# Nanobody variants against a bacterial GIY-YIG domain-containing protein

The surface covered by the modelled nanobody combined a stretch of β-strand, parts of neighbouring helices and the target's C-terminal tail. It offered both charged and hydrophobic side chains. The target was a bacterial GIY-YIG domain-containing protein, of which this sequence may be a single domain.

Target: MYFLYILRSIKNGMFYIGSTNNLERRIAEHNSNRSRYTKNKGPFELSYKEEYNTNSEAKKREYYLKSLKSKKVIEKLINGPIV

Starting nanobody: EVQLVESGGGVVQPGGSLRLSCAASGFTISLYGLYWYRQAAGIERELIASIFSDGSTSYVDSVKGRFTISRDNSENTMYLQMNSLRAEDTGLYYCAKLQLKRATRRVRRFKVSNVWGQGTLVTVSS

Co-folded model of the target and the binder:
Amino acid sequence: MYFLYILRSIKNGMFYIGSTNNLERRIAEHNSNRSRYTKNKGPFELSYKEEYNTNSEAKKREYYLKSLKSKKVIEKLINGPIV
Amino acid sequence: EVQLVESGGGVVQPGGSLRLSCAASGFTISLYGLYWYRQAAGIERELIASIFSDGSTSYVDSVKGRFTISRDNSENTMYLQMNSLRAEDTGLYYCAKLQLKRATRRVRRFKVSNVWGQGTLVTVSS
Repeated sequence: MYFLYILRSIKNGMFYIGSTNNLERRIAEHNSNRSRYTKNKGPFELSYKEEYNTNSEAKKREYYLKSLKSKKVIEKLINGPIV
Repeated sequence: EVQLVESGGGVVQPGGSLRLSCAASGFTISLYGLYWYRQAAGIERELIASIFSDGSTSYVDSVKGRFTISRDNSENTMYLQMNSLRAEDTGLYYCAKLQLKRATRRVRRFKVSNVWGQGTLVTVSS
């Protein structure tokens, strides 16, 4: 199982988008400053996830969401209605 | 039913210590990320400490070195040891369990919807 995830920084309120095959471990890495991309931007809380059967699908979704460069779109994803 | 019940809050002098407990029922705490939040008057809840299923921990800068999150899987209870308390630590302390709800009709999209306790009050005053 592969995941697209969105974290929110408690420090600055910004969203960080990634993908992984082990969501708990990846969140722990971000929160332990073991990720160069998010170093010194923590702590983080998980805001949203998607599940995919393949790494390629999760990566494609990650890159798509990053390409939008839109906090408002990300906020709509996180705060959208529960089905 | 999933429930979280905080306890251990009270009045303490600056420099003092308190140990908060978060008793969980309806789920096994070692399988989930668990969190401590606090809320001072007039401010939104802020995450202050996390413990993950693999036992790793994380803290905000303002409490790092003073607070220690831990858990006892046999008692299904999480703890927050608070040392060197300061007036700015005054507030309502909540534990939370990460919970996910399906966000859309499409399978596999999930919104975070944490389970919260009722909170325990910590007052640090001279």

Every structure and binding outcome here was predicted by computation, not measured. Residues are numbered sequentially along each chain, without an antibody scheme. Each variant was made from and compared with the best design so far, called the reference. The first reference was the starting nanobody, which could not be placed reliably on the target.

## R102W, T104F and K111F

With R102W, T104F and K111F in CDR3, predicted affinity fell. Three aromatic rings replaced polar side chains, two of them positively charged. Neither design had a dependable binding geometry, so contacts could not explain the fall.

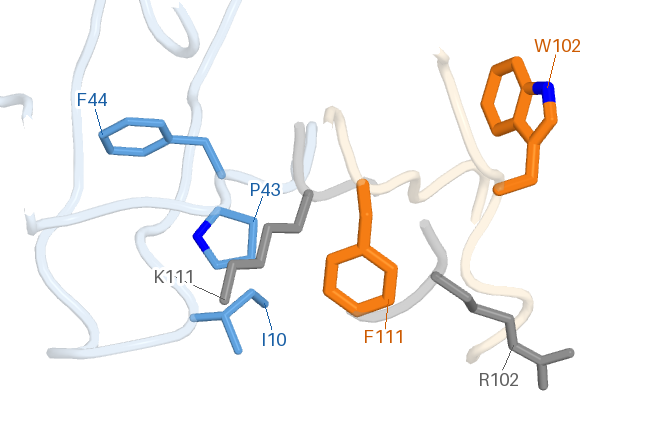
K111F and R102W near target Ile10, Pro43 and Phe44, with the old binder overlaid on the new pose (old side chains gray, new ones orange, target residues blue). Only one of the repeated predictions is pictured each time, with dashes for its possible hydrogen bonds; the text counts only contacts that most of the models share.

## G33R, R105Q and F110L

Predicted affinity fell with G33R in CDR1 and R105Q and F110L in CDR3. These changes moved a positive charge between loops and removed an aromatic ring. Placement remained uncertain, leaving the cause unknown.

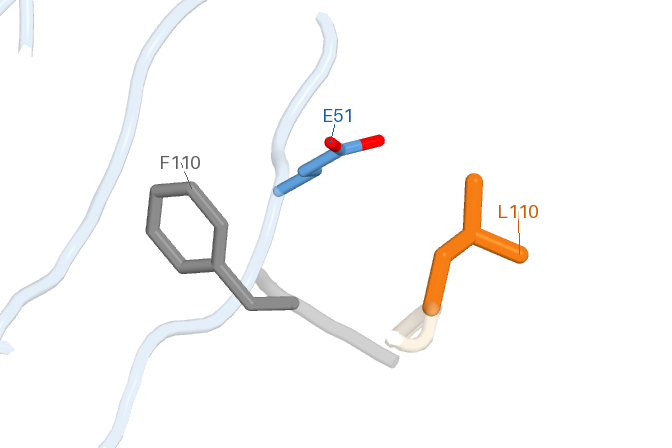
F110L near target Glu51, with the old binder overlaid on the new pose.

## A103L and K111R

The CDR3 changes A103L and K111R raised predicted affinity, and the nanobody now took a defined position. Binder Leu103 lay against target Ile82. Binder Arg111 hydrogen-bonded to the backbone of target Lys76, Leu77, Ile78 and Gly80, where a helix gave way to the tail. Arginine can donate hydrogen bonds to several carbonyls at once, which probably suited this helix end, although neither change was tested alone. This variant became the reference.

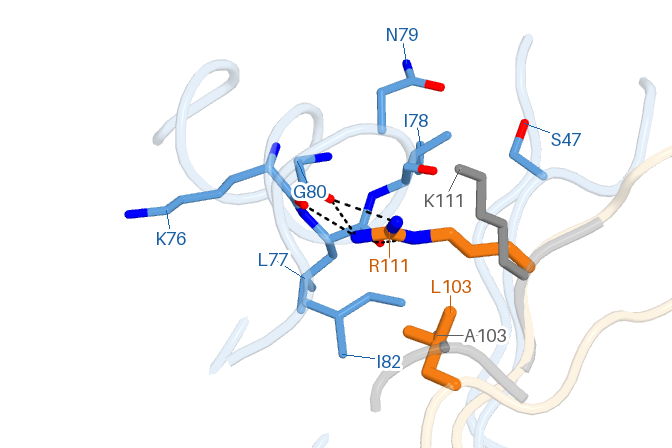
K111R and A103L with target Ser47, Lys76 through Gly80, and Ile82.

## F110Y

Predicted affinity rose with F110Y in CDR3. Like phenylalanine, tyrosine rested on target Lys49 and Glu51 and paired with the Lys49 backbone. Its hydroxyl added a hydrogen bond to Glu51, a plausible source of the gain.

Shifts elsewhere may have contributed: binder Gly33 gained a backbone hydrogen bond to target Glu24, and binder Asp54 no longer sat near that like charge, though contacts with target Ala28 and Asn33 were lost. The change was kept.

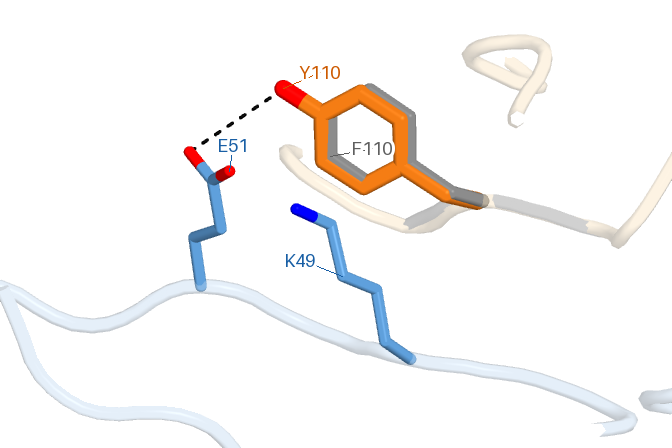
F110Y beside target Lys49 and Glu51.

## T104R

T104R in CDR3 left predicted affinity about level. Threonine had made no consistent contact, whereas arginine lay against target Val83 and hydrogen-bonded to its backbone. Two losses may have offset this: the bond from binder Gly33 to target Glu24, and binder Val60's contact with target Pro43. The reference stood.

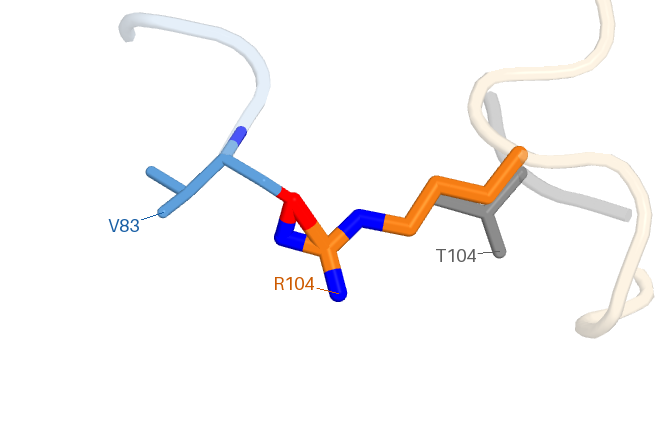
T104R beside target Val83.

## L103I, Y110L and V112L

After the CDR3 changes L103I, Y110L and V112L, predicted affinity fell sharply, and the complex became uncertain. In the reference, binder Leu103 had met target Ile82, while binder Tyr110 and Val112 had covered the target strand at Leu46, Ser47, Lys49 and Glu51. All the replacements were hydrophobic, suggesting that shape mattered as well as nonpolar character.

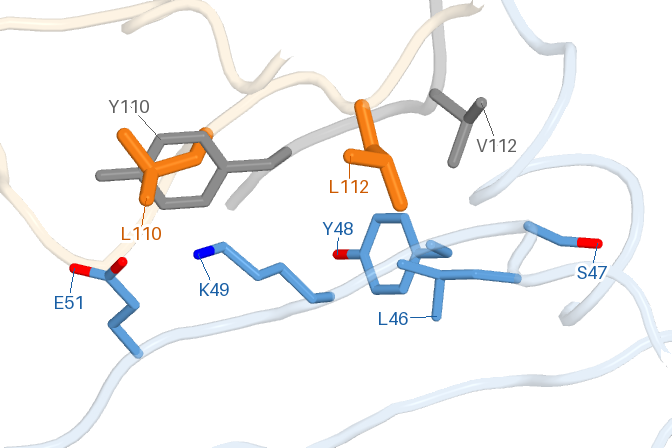
Y110L and V112L near target Leu46 through Lys49 and Glu51, with the variant overlaid on the earlier pose.

## Y32W, G33K and S53E

Y32W and G33K in CDR1, with S53E in CDR2, brought a large fall in predicted affinity. Binder Lys33 formed a salt bridge with target Glu24 in place of glycine's backbone bond, but binder positions 32 and 53 lost their faint contacts with it. Binder Phe52 also left target Ala28, and binder Leu98 left target Leu46. The lost packing, perhaps with repulsion from the new glutamate, may have outweighed the salt bridge.

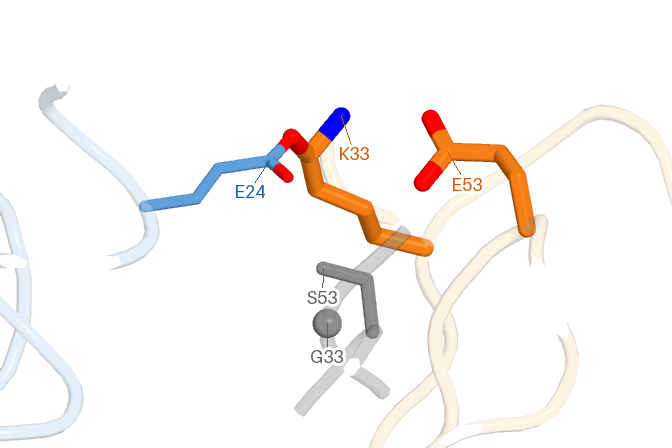
G33K and S53E near target Glu24.

## F52L, S58T and R111W

Predicted affinity fell steeply with F52L and S58T in CDR2 and R111W in CDR3. No reliable arrangement remained. Previously, binder Phe52 had touched target Ile27 and Ala28, and binder Ser58 had bonded to the backbone of target Asn31. Tryptophan cannot reproduce arginine's fan of hydrogen bonds, making R111W a likely but unproven cause.

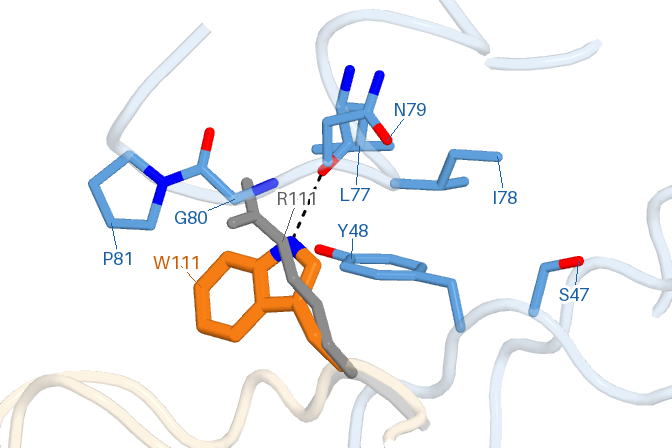
R111W with target Ser47, Tyr48 and Leu77 through Pro81.

## Y110Q and V112Y

Pairing Y110Q with V112Y in CDR3 lowered predicted affinity greatly and left the nanobody's position unresolved. Glutamine removed the ring lying over target Lys49 and Glu51, while tyrosine may have been too bulky for valine's place beside target Leu46 and Ser47. Either could have disturbed the strand pairing.

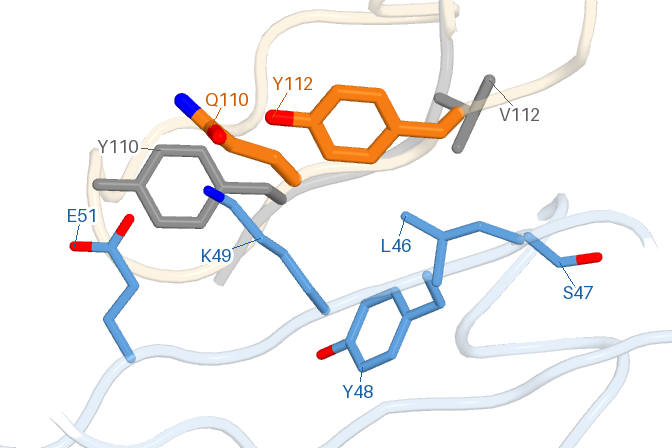
Y110Q and V112Y with target Leu46 through Lys49 and Glu51.

## S56D and Y110V

With S56D in CDR2 and Y110V in CDR3, predicted affinity fell far below the reference. The variant could not be placed with confidence. Binder Ser56 had only grazed target Ala28, so losing the tyrosine's contacts with the strand seemed the likelier cause, though the added negative charge could not be excluded.

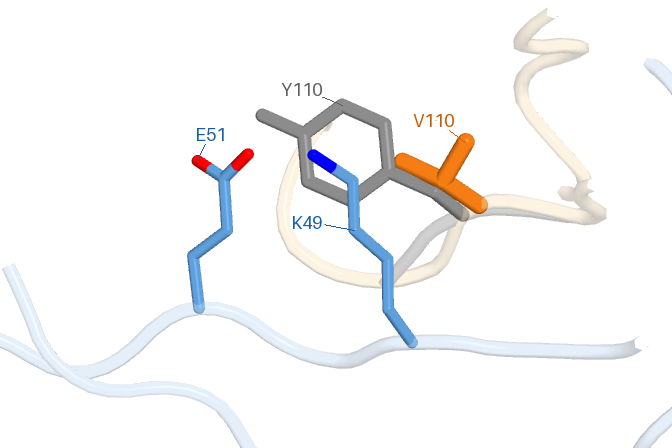
Y110V with target Lys49 and Glu51.

## F52Y and L98Q

F52Y in CDR2 and L98Q in CDR3 together lowered predicted affinity. Binder Tyr52 kept the ring's contacts with target Ile27 and Ala28 and added a hydrogen bond to Asn31. Binder Gln98, however, scarcely reached target Leu46, against which leucine had packed. Weakening that hydrophobic contact probably cost more than the new bond supplied.

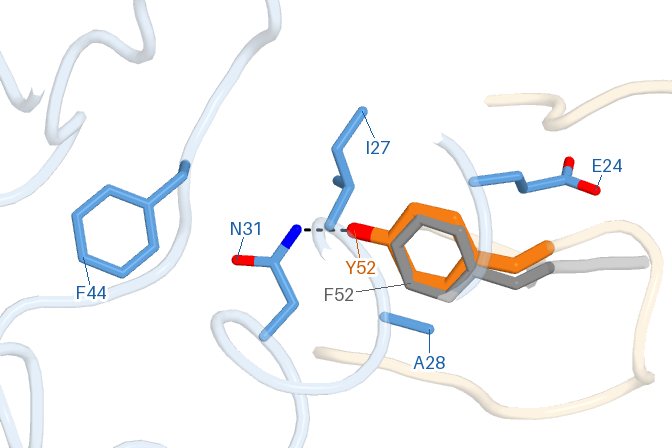
F52Y among target Glu24, Ile27, Ala28, Asn31 and Phe44.

## F52Y, S53T and L100Y

Predicted affinity rose when F52Y came with S53T in CDR2 and L100Y in CDR3. Binder Tyr52 again bonded to target Asn31, and binder Thr53, like serine, only brushed target Glu24. Binder Tyr100 kept leucine's contact with target Lys49 and also reached Leu46. Together with the preceding variant, this suggested that covering target Leu46 helped. All three changes entered the reference.

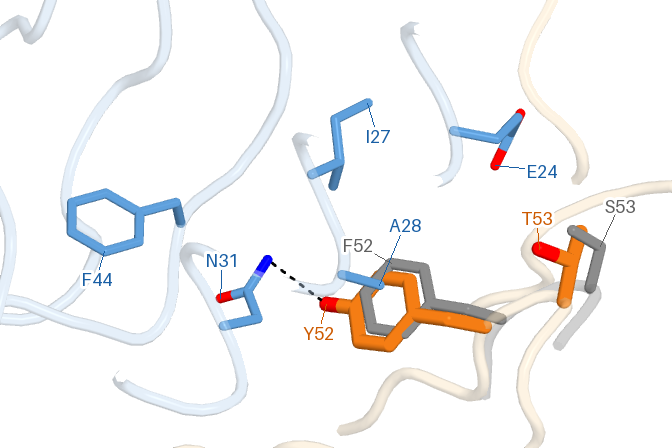
F52Y and S53T among target Glu24, Ile27, Ala28, Asn31 and Phe44.

## L103A, Y110F and R111K

The CDR3 reversions L103A, Y110F and R111K produced a steep fall in predicted affinity. Binder Ala103 kept a backbone bond to target Val83 but lost leucine's packing against Tyr48 and Ile82. Binder Lys111 bonded to the target backbone at Gly80 but no longer at Ile78.

Binder Phe110 matched the contacts of tyrosine, whose hydrogen bond to target Glu51 was already absent in this reference, so the other two changes seemed more responsible. A new salt bridge from binder Arg108 to target Glu51 did not compensate.

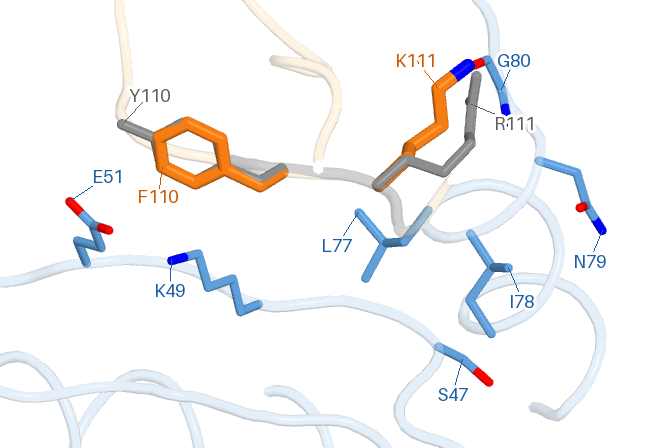
R111K and Y110F with target Ser47, Lys49, Glu51 and Leu77 through Gly80.

## G33P, S58T and T104R

Combining G33P, S58T and T104R, one in each CDR, raised predicted affinity. Binder Pro33 pressed against target Glu24, replacing glycine's backbone bond, while binder Thr53 gained a backbone bond to that glutamate. Binder position 58 moved from target Asn31 to Ala28, and binder Arg104 made a fuller contact with target Val83.

Binder Tyr52 exchanged target Ile27 and Asn31 for Glu24, and binder Leu47 shifted from target Glu45 to Pro43. The gain may have reflected this overall resettling, since T104R alone had earlier been neutral. All three changes were carried forward.

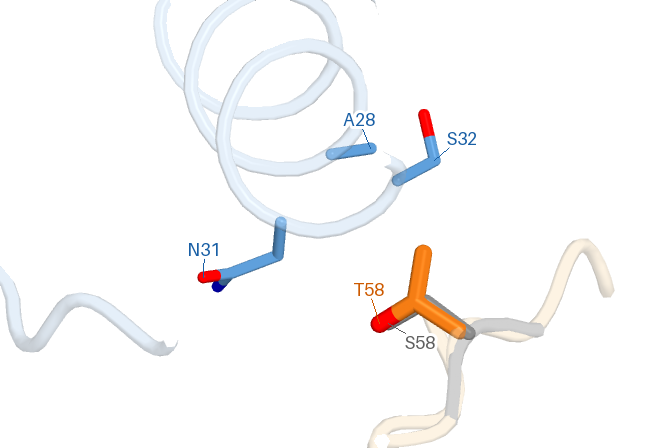
S58T near target Ala28, Asn31 and Ser32, with the old binder overlaid on the new pose.

## Y52R, T53S and R111K

Predicted affinity dropped sharply with Y52R and T53S in CDR2 and R111K in CDR3. Binder Arg52 still touched target Glu24 and Ala28, and binder Ser53 kept threonine's hydrogen bonds but lost its packing. Binder Lys111 made none of arginine's bonds to the target backbone, suggesting that positive charge alone was insufficient there.

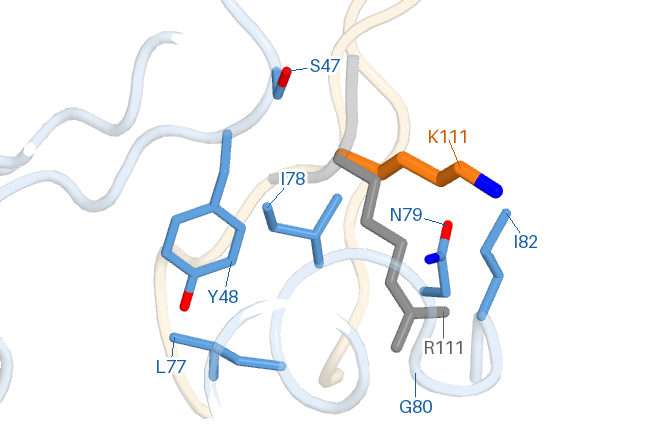
R111K with target Ser47, Tyr48, Leu77 through Gly80, and Ile82.

## K101I

With K101I in CDR3, predicted affinity was essentially unchanged. Isoleucine reached target Ile82, whereas lysine had lacked a stable partner. Binder Tyr37 and Val112 lost packing against target Glu45 and Tyr48, respectively, possibly cancelling the benefit. The change was not kept.

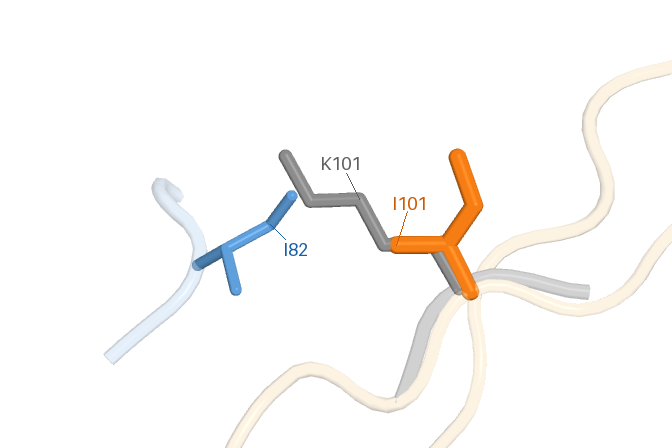
K101I beside target Ile82.

## Y52M, R108K and R111V

Y52M in CDR2, with R108K and R111V in CDR3, led to a large fall in predicted affinity. Binder Met52 retained target Glu24 but lost Ala28, and binder Lys108 preserved the backbone pairing with target Glu51. Binder Val111 touched only target Ile78. Its side chain cannot donate hydrogen bonds, which probably explained much of the loss.

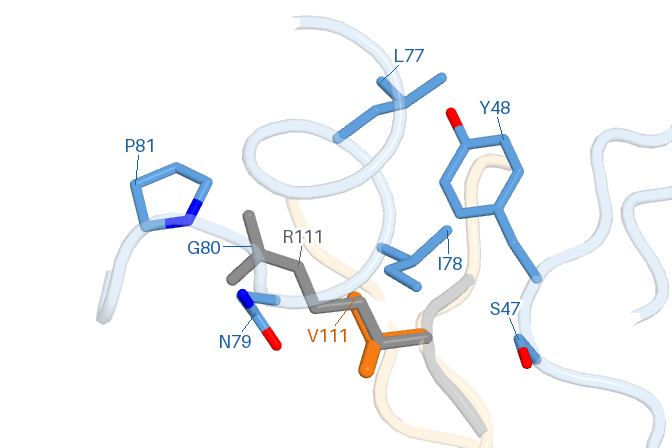
R111V with target Ser47, Tyr48 and Leu77 through Pro81.

## The resulting design and the target's preferences

The best design carried G33P, F52Y, S53T, S58T, L100Y, A103L, T104R, F110Y and K111R. Its predicted affinity was far above that of the start, and its interface was modelled with confidence.

Final nanobody: EVQLVESGGGVVQPGGSLRLSCAASGFTISLYPLYWYRQAAGIERELIASIYTDGSTTYVDSVKGRFTISRDNSENTMYLQMNSLRAEDTGLYYCAKLQYKRLRRRVRRYRVSNVWGQGTLVTVSS

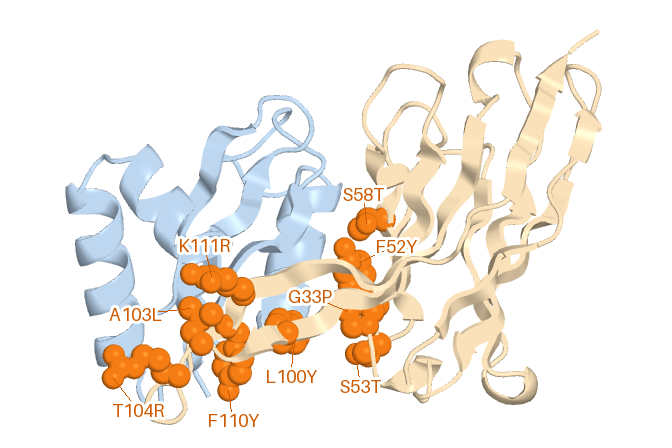
The whole final complex, with the target pale blue, the binder pale orange and side chains differing from the start as orange spheres.

The predictions favored a CDR3 running along the target strand, with binder positions 108, 110 and 112 paired to the backbone of target Glu51, Lys49 and Ser47. They favored an aromatic ring at 110, preferably tyrosine, a compact valine at 112, and arginine at 111 to bond with the target's helix end. Binder Leu98 and Tyr100 covered target Leu46, binder Leu103 covered target Ile82, and binder Arg109 formed a salt bridge with target Glu50.

At the target helix bearing Glu24 and Ala28, the favored binder combination was Pro33, Tyr52, Thr53 and Thr58. The binder's framework residues Tyr37, Leu47 and Val60 extended the interface over target Pro43 and Glu45.

Most changes came in groups, so individual preferences remained inferences. With that limit, the predictions argued against replacing binder Arg111, even with lysine, and against removing the ring at 110, enlarging 112, shrinking 103 or making 98 polar. New salt bridges did not rescue variants that had given up packing or backbone hydrogen bonds.